Substitutions in a nanobody against a Hallerella DUF1653 domain-containing protein

Target, possibly a single domain of the protein: MENNRSVQLHRIYRHFKGKYYATLALIVNAENDEPMELYKALYGEGKLYVRTVNNFLTEVDKIKYPTAKQFYRFEVVEDFEK

Starting nanobody (VHH): QVQLQESGGGLVQAGGSLRLSCAASERLSNLYAMGWFRQGPGKEREFAAAIDLFLPRTYYADSVKGRFTISRDNDKNTVYLQMNSLKPDDTAVYYCAATKKYYLNPGGNEEIYDYWGQGTQVTVSS

This is the structural model for those sequences.
Amino acid sequence: MENNRSVQLHRIYRHFKGKYYATLALIVNAENDEPMELYKALYGEGKLYVRTVNNFLTEVDKIKYPTAKQFYRFEVVEDFEK
Amino acid sequence: QVQLQESGGGLVQAGGSLRLSCAASERLSNLYAMGWFRQGPGKEREFAAAIDLFLPRTYYADSVKGRFTISRDNDKNTVYLQMNSLKPDDTAVYYCAATKKYYLNPGGNEEIYDYWGQGTQVTVSS
């Protein structure tokens, strides 16, 4: 199933568990040519993470997390980017 | 803010060829996709071709597969649409479009494109 949402770089995203991240770059996994999203935690020591673009754009699994309020695992924060 | 300028349209006989150009006002590396859409007389605008500018992948509508080829020239900030074996049904205004957002599949959906050119007329006579 293809996700019709996009990755926007240099934006703040809210993860459905309540933490915030900044998107930094699109990169390529050299082993399989998959596009990956590099992002940074906006809490703690600012750890860097990667996920495939496909995974970054997925919906919350409502069976596993039935009380989650977000529909998507990562949602861009709109109010402060305009 | 991205300005797109199409060129290369005109009159051509059926079976002929034409190359459209779309020059962007920014480097192509600042964009994630560019595409071509077309609107024939009395029809809604439809997808023709797109190119993922981050990964080397191209997308085509079934109606143009094998006849149209999308390509890029990074030095000129330009994307091309080579149109071969043209038919009267290819008569349309062709629009160039671009986006700065990364989509896994940038073909087919007009709503993903934020920047649009003015269009160039292609007329294929029988």

The site spans the target's N-terminal loop (E2 to Q8), strand residues L26, I27, V28, D33 and P35, and helix residues V53 and N54. The starting binder meets it with Y32 in CDR1, F54 and L55 in CDR2, and K101 to L104 in CDR3. Numbering is sequential along each chain and follows no antibody scheme. All structures and outcomes here are computed, and none is measured.

1. If the binder carries F54Y, does predicted binding suffer? Result: Yes, it suffers. F54 in CDR2 rests against target L26, I27 and V28. The tyrosine candidate cannot be placed reliably, so its contacts are unknown, but an added hydroxyl may suit this hydrophobic strand poorly. F54 stays.

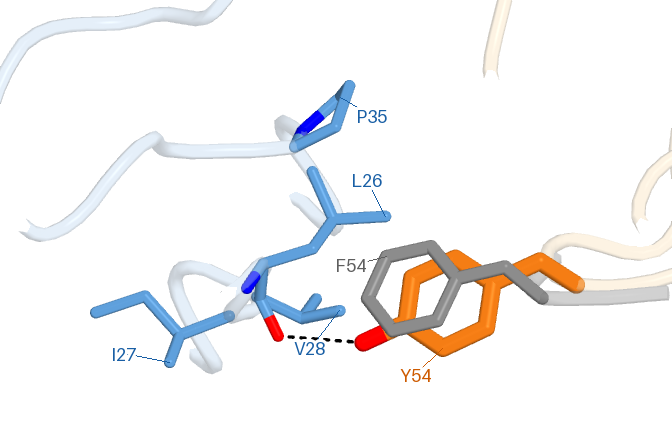
F54Y, with the old side chain in gray, the new one in orange, and target L26, I27, V28 and P35 in blue. Only one of the repeated predictions is pictured each time, with dashes for its possible hydrogen bonds; the text goes by what most predictions agree on, which may be fewer bonds.

2. Does N109G make this nanobody a better predicted binder? Result: Yes, it does. Neither residue at this CDR3 position keeps a steady contact with the target, but binder E111 gains a hydrogen bond to target N4. The effect may be indirect, with glycine's flexible backbone letting the loop settle differently. N109G is carried forward.

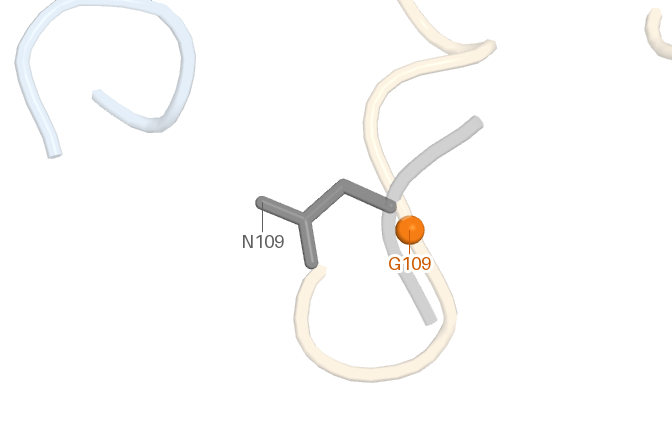
N109G, with no target residue near enough to be drawn.

3. Is the Y32R candidate expected to bind less well than the best design so far? Result: Yes, far less well. Y32 in CDR1 lies against target L9 and L26, whereas arginine leaves the binder's placement uncertain. A charged group is probably a poor partner for these leucines. Y32 is retained.

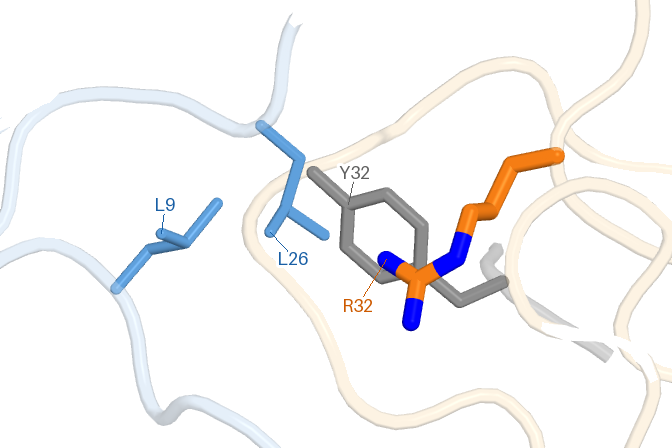
Y32R beside target L9 and L26.

4. Does I112K bring about stronger predicted binding? Result: Yes, it strengthens. I112 in CDR3 only grazes target N4, while lysine packs against it. A longer, flexible side chain with a polar tip plausibly suits this polar loop better. I112K joins N109G.

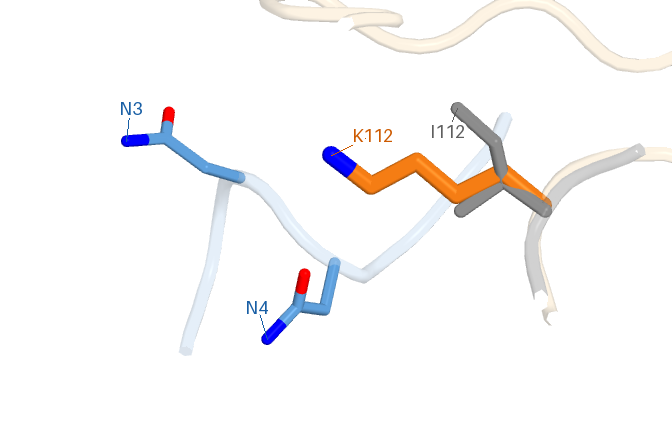
I112K beside target N3 and N4.

5. If K101G is made, does modelled binding suffer? Result: Yes, it does. K101 in CDR3 leans on target Q8. Glycine loses that contact and only brushes target S6 and V7, which suggests that the side chain's reach matters. K101 stays.

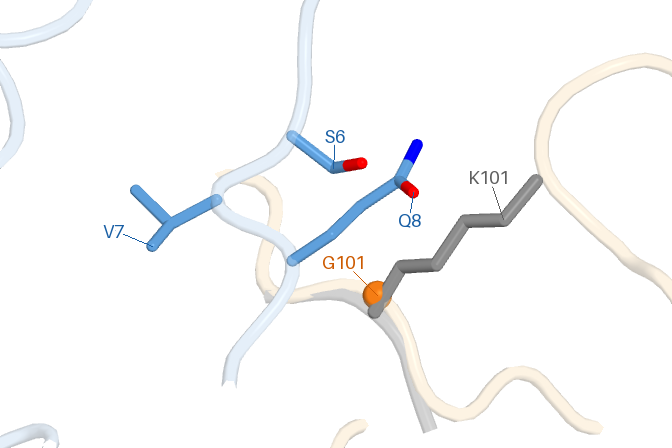
K101G with target S6, V7 and Q8.

6. Does Y102H make a better binder in the prediction? Result: No, a much worse one. Y102 in CDR3 forms a backbone-to-backbone hydrogen bond with target V7 and packs against target L26, P35 and V53, linking loop, strands and helix. The histidine candidate has no dependable bound arrangement. Its smaller, more polar ring may fail to fill this hydrophobic junction. Y102 is kept.

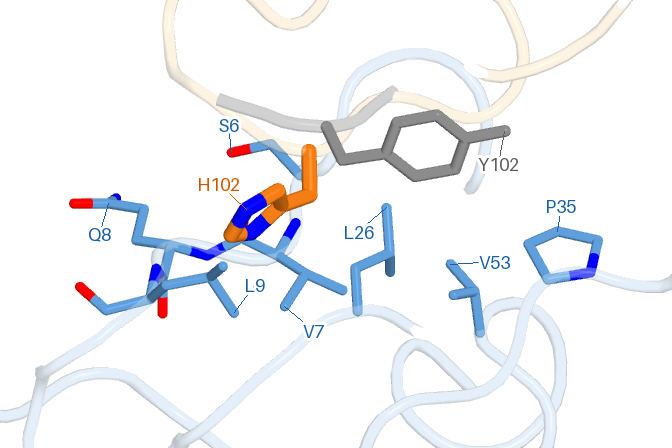
Y102H laid onto the earlier design's pose, among target residues including V7, L26, P35 and V53.

7. Is the K101R candidate predicted to bind less well than the best design so far? Result: No, about as well. Arginine lies against target Q8 as lysine does, so either long, positive side chain seems to serve. Binder K112 loses its packing against target N4 at no evident net cost. With nothing gained, K101 remains.

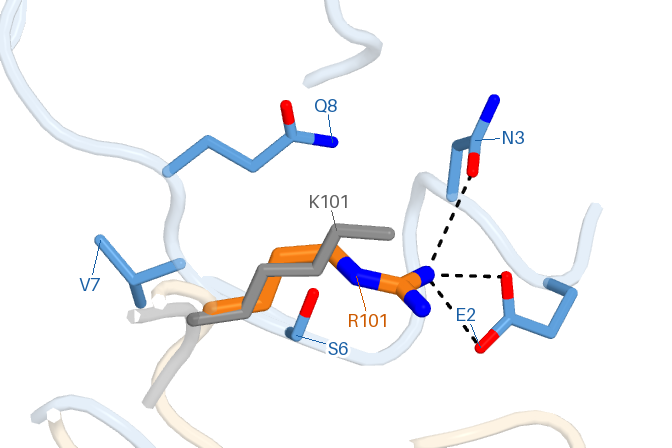
K101R with target E2, N3, S6, V7 and Q8.

8. Does L55T bring about stronger computed binding? Result: No, it weakens. L55 in CDR2 now touches target V28 and P35, but threonine reaches only P35. Binder Y32 also loses target L9, binder K101 loses target Q8, and binder K112 trades packing for a hydrogen bond with target N4. The shorter, polar residue apparently loosens the fit beyond its own position. L55 stays.

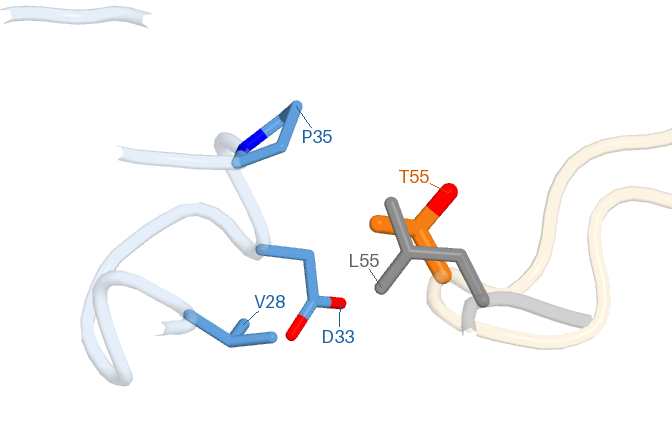
L55T near target V28, D33 and P35.

9. If Y103G is made, is binding expected to suffer? Result: Yes, severely. Y103 in CDR3 lies along target N4, R5 and S6, and with glycine no trustworthy pose emerges. Removing the ring probably costs that packing and may also slacken the loop beside binder Y102. Y103 is retained.

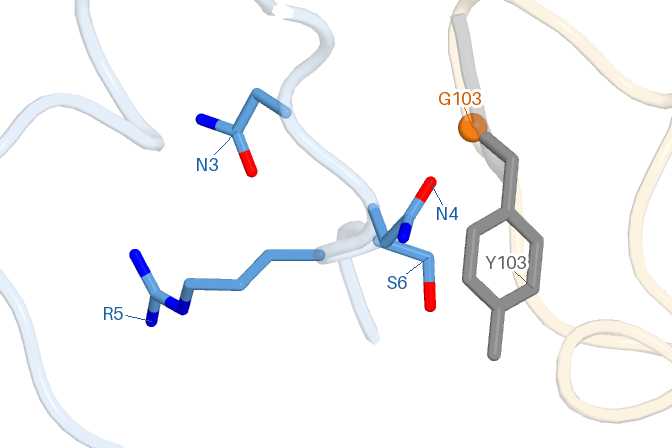
Y103G alongside target N3, N4, R5 and S6.

10. Does Y103S make this a better predicted binder? Result: No, a worse one. Where tyrosine covers target N4, R5 and S6, serine only skims R5 and S6, and binder K112 loses its packing against target N4. A small hydroxyl-bearing residue seems no replacement for the ring. Y103 stays.

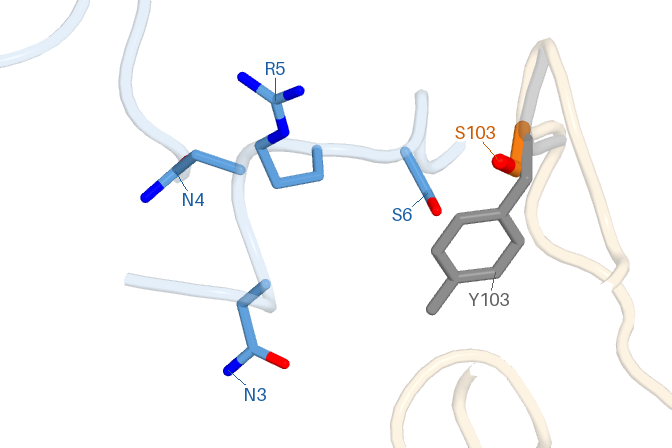
Y103S alongside target N3, N4, R5 and S6.

11. Is the L104E candidate modelled to bind less well than the best design so far? Result: Yes, less well. L104 in CDR3 sits against target helix residues V53 and N54. Glutamate keeps both contacts and adds a hydrogen bond to N54, but binder L55 loses target V28 and binder K112 loses its packing against target N4. The new bond may not repay these losses and the cost of placing a charge beside valine. L104 is kept.

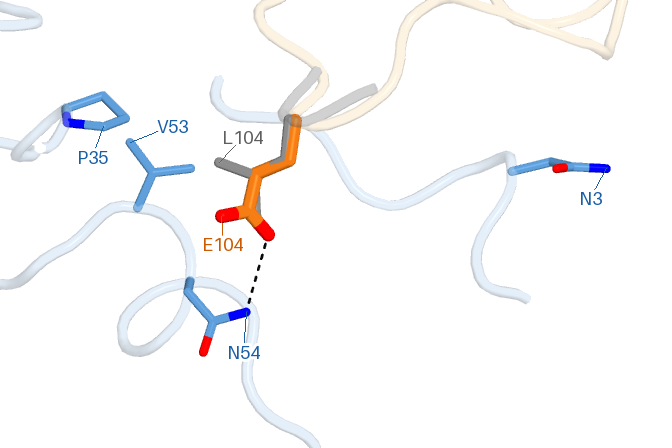
L104E with target N3, P35, V53 and N54.

12. Does L55Y bring about stronger predicted binding? Result: No, binding is predicted to weaken. Tyrosine packs against target D33 and hydrogen-bonds to its backbone, but gives up leucine's contacts with target V28 and P35. As with threonine, lost coverage of that nonpolar patch is the likely cost. L55 remains.

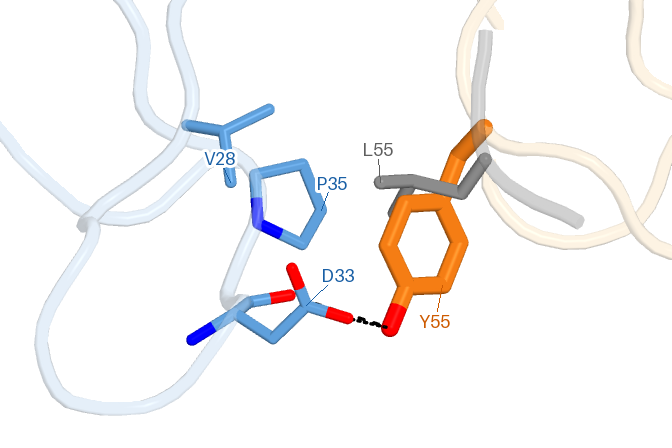
L55Y near target V28, D33 and P35.

13. If Y32L is made, does computed binding suffer? Result: No, it improves. Leucine keeps tyrosine's contact with target L26 but not with target L9, and binder Y103 and K112 stop packing against target N4. These losses do not explain the gain, though leucine may simply fit L26 more comfortably. Y32L is carried forward with N109G/I112K.

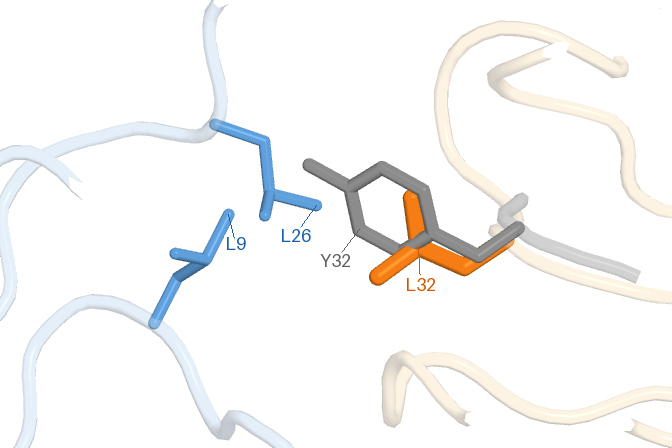
Y32L beside target L9 and L26.

14. Does L32V make a better binder in the prediction? Result: No, a worse one. Leucine rests against target L26, which valine scarcely reaches. Both are hydrophobic, so valine's shorter side chain is the probable cause. L32 stays.

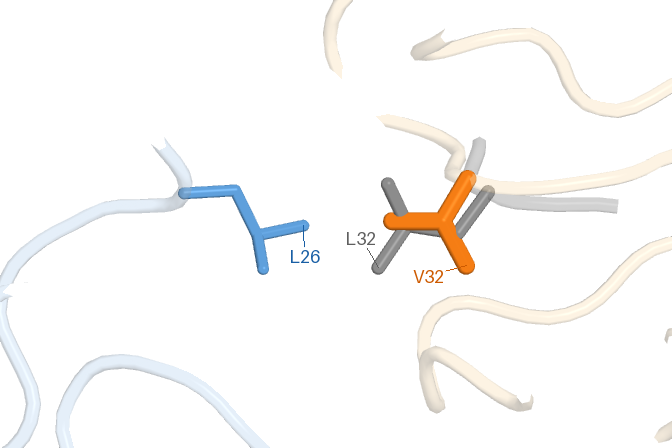
L32V beside target L26.

15. Is F54Y, now added to Y32L/N109G/I112K, expected to bind less well than the best design so far? Result: Yes, less well. This time the contacts can be read. Tyrosine keeps phenylalanine's packing against target L26, I27 and V28 and hydrogen-bonds to the backbone of L26 and I27, but loses target P35. Target N4 also regains packing from binder Y103 and a hydrogen bond from binder E111. Losing P35 and stripping water from the hydroxyl may outweigh these additions. F54 is kept.

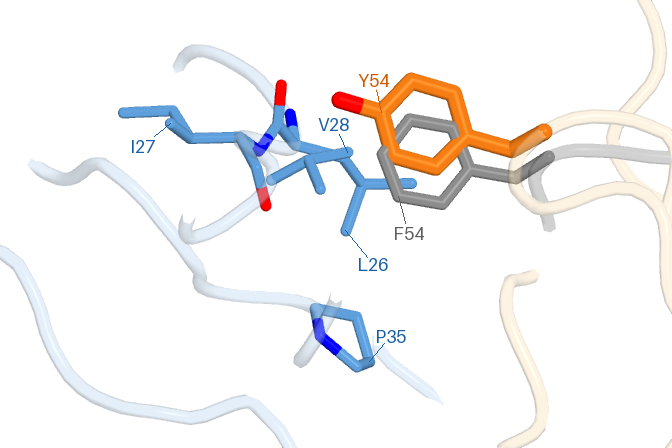
F54Y with target L26, I27, V28 and P35.

16. Does Y103F bring about stronger modelled binding? Result: No, it roughly matches the best design so far. Phenylalanine keeps tyrosine's contacts with target R5 and S6 and also reaches target N4. Taken with the glycine and serine candidates, this suggests that the ring matters and the hydroxyl is dispensable. Y103 remains.

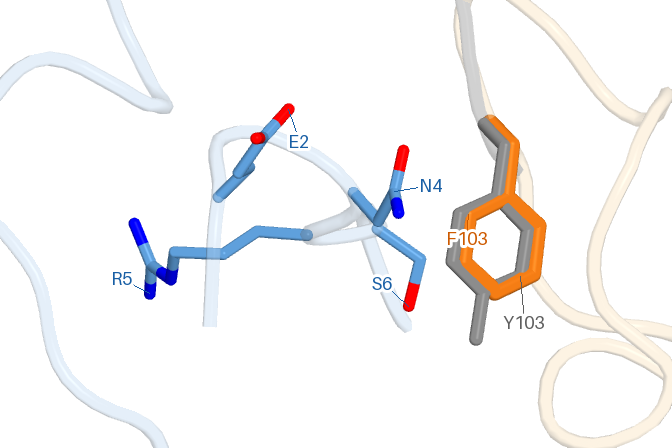
Y103F with target E2, N4, R5 and S6.

The best design overall is Y32L/N109G/I112K, which has a confidently modelled interface and is predicted to bind far better than the starting nanobody.

Final sequence: QVQLQESGGGLVQAGGSLRLSCAASERLSNLLAMGWFRQGPGKEREFAAAIDLFLPRTYYADSVKGRFTISRDNDKNTVYLQMNSLKPDDTAVYYCAATKKYYLNPGGGEEKYDYWGQGTQVTVSS

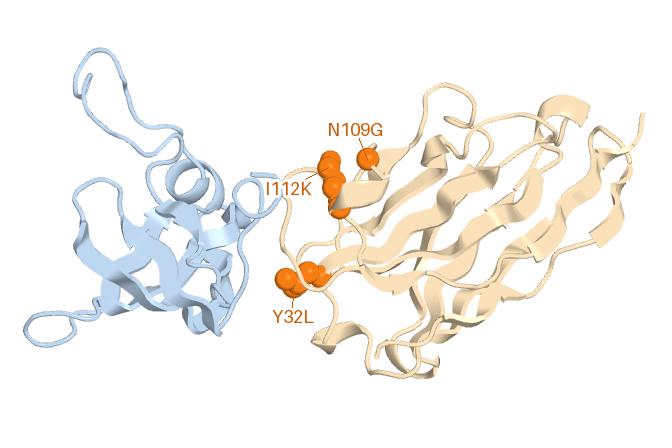
The whole final complex, with the target in pale blue, the binder in pale orange, and side chains that differ from the start as orange spheres.

The predictions favor a binder that covers the target's strands and helix with well-fitted, largely hydrophobic side chains. On the strands, that means leucine at binder position 32 against target L26, phenylalanine at 54 across target L26 to V28 and P35, and leucine at 55 on target V28 and P35. Binder Y102 bridges the site while pairing with the backbone of target V7, and binder L104 covers target V53 and N54.

Along the target's polar N-terminal loop, they favor a long side chain, lysine or arginine, at binder position 101 and an aromatic ring, tyrosine or phenylalanine, at 103. Binder G109 and K112 are favored too, although the contacts with target N4 that accompany their arrival do not persist in the final design, where binder E111 sits near the like-charged target E2.

The predictions argue against arginine at binder position 32, glutamate at 104 and histidine at 102, and against residues too short to reach the target at 32, 55, 101 or 103. They also discourage trading hydrophobic packing for hydrogen bonds: F54Y, L55Y and L104E each make that trade, and each is predicted to bind less well.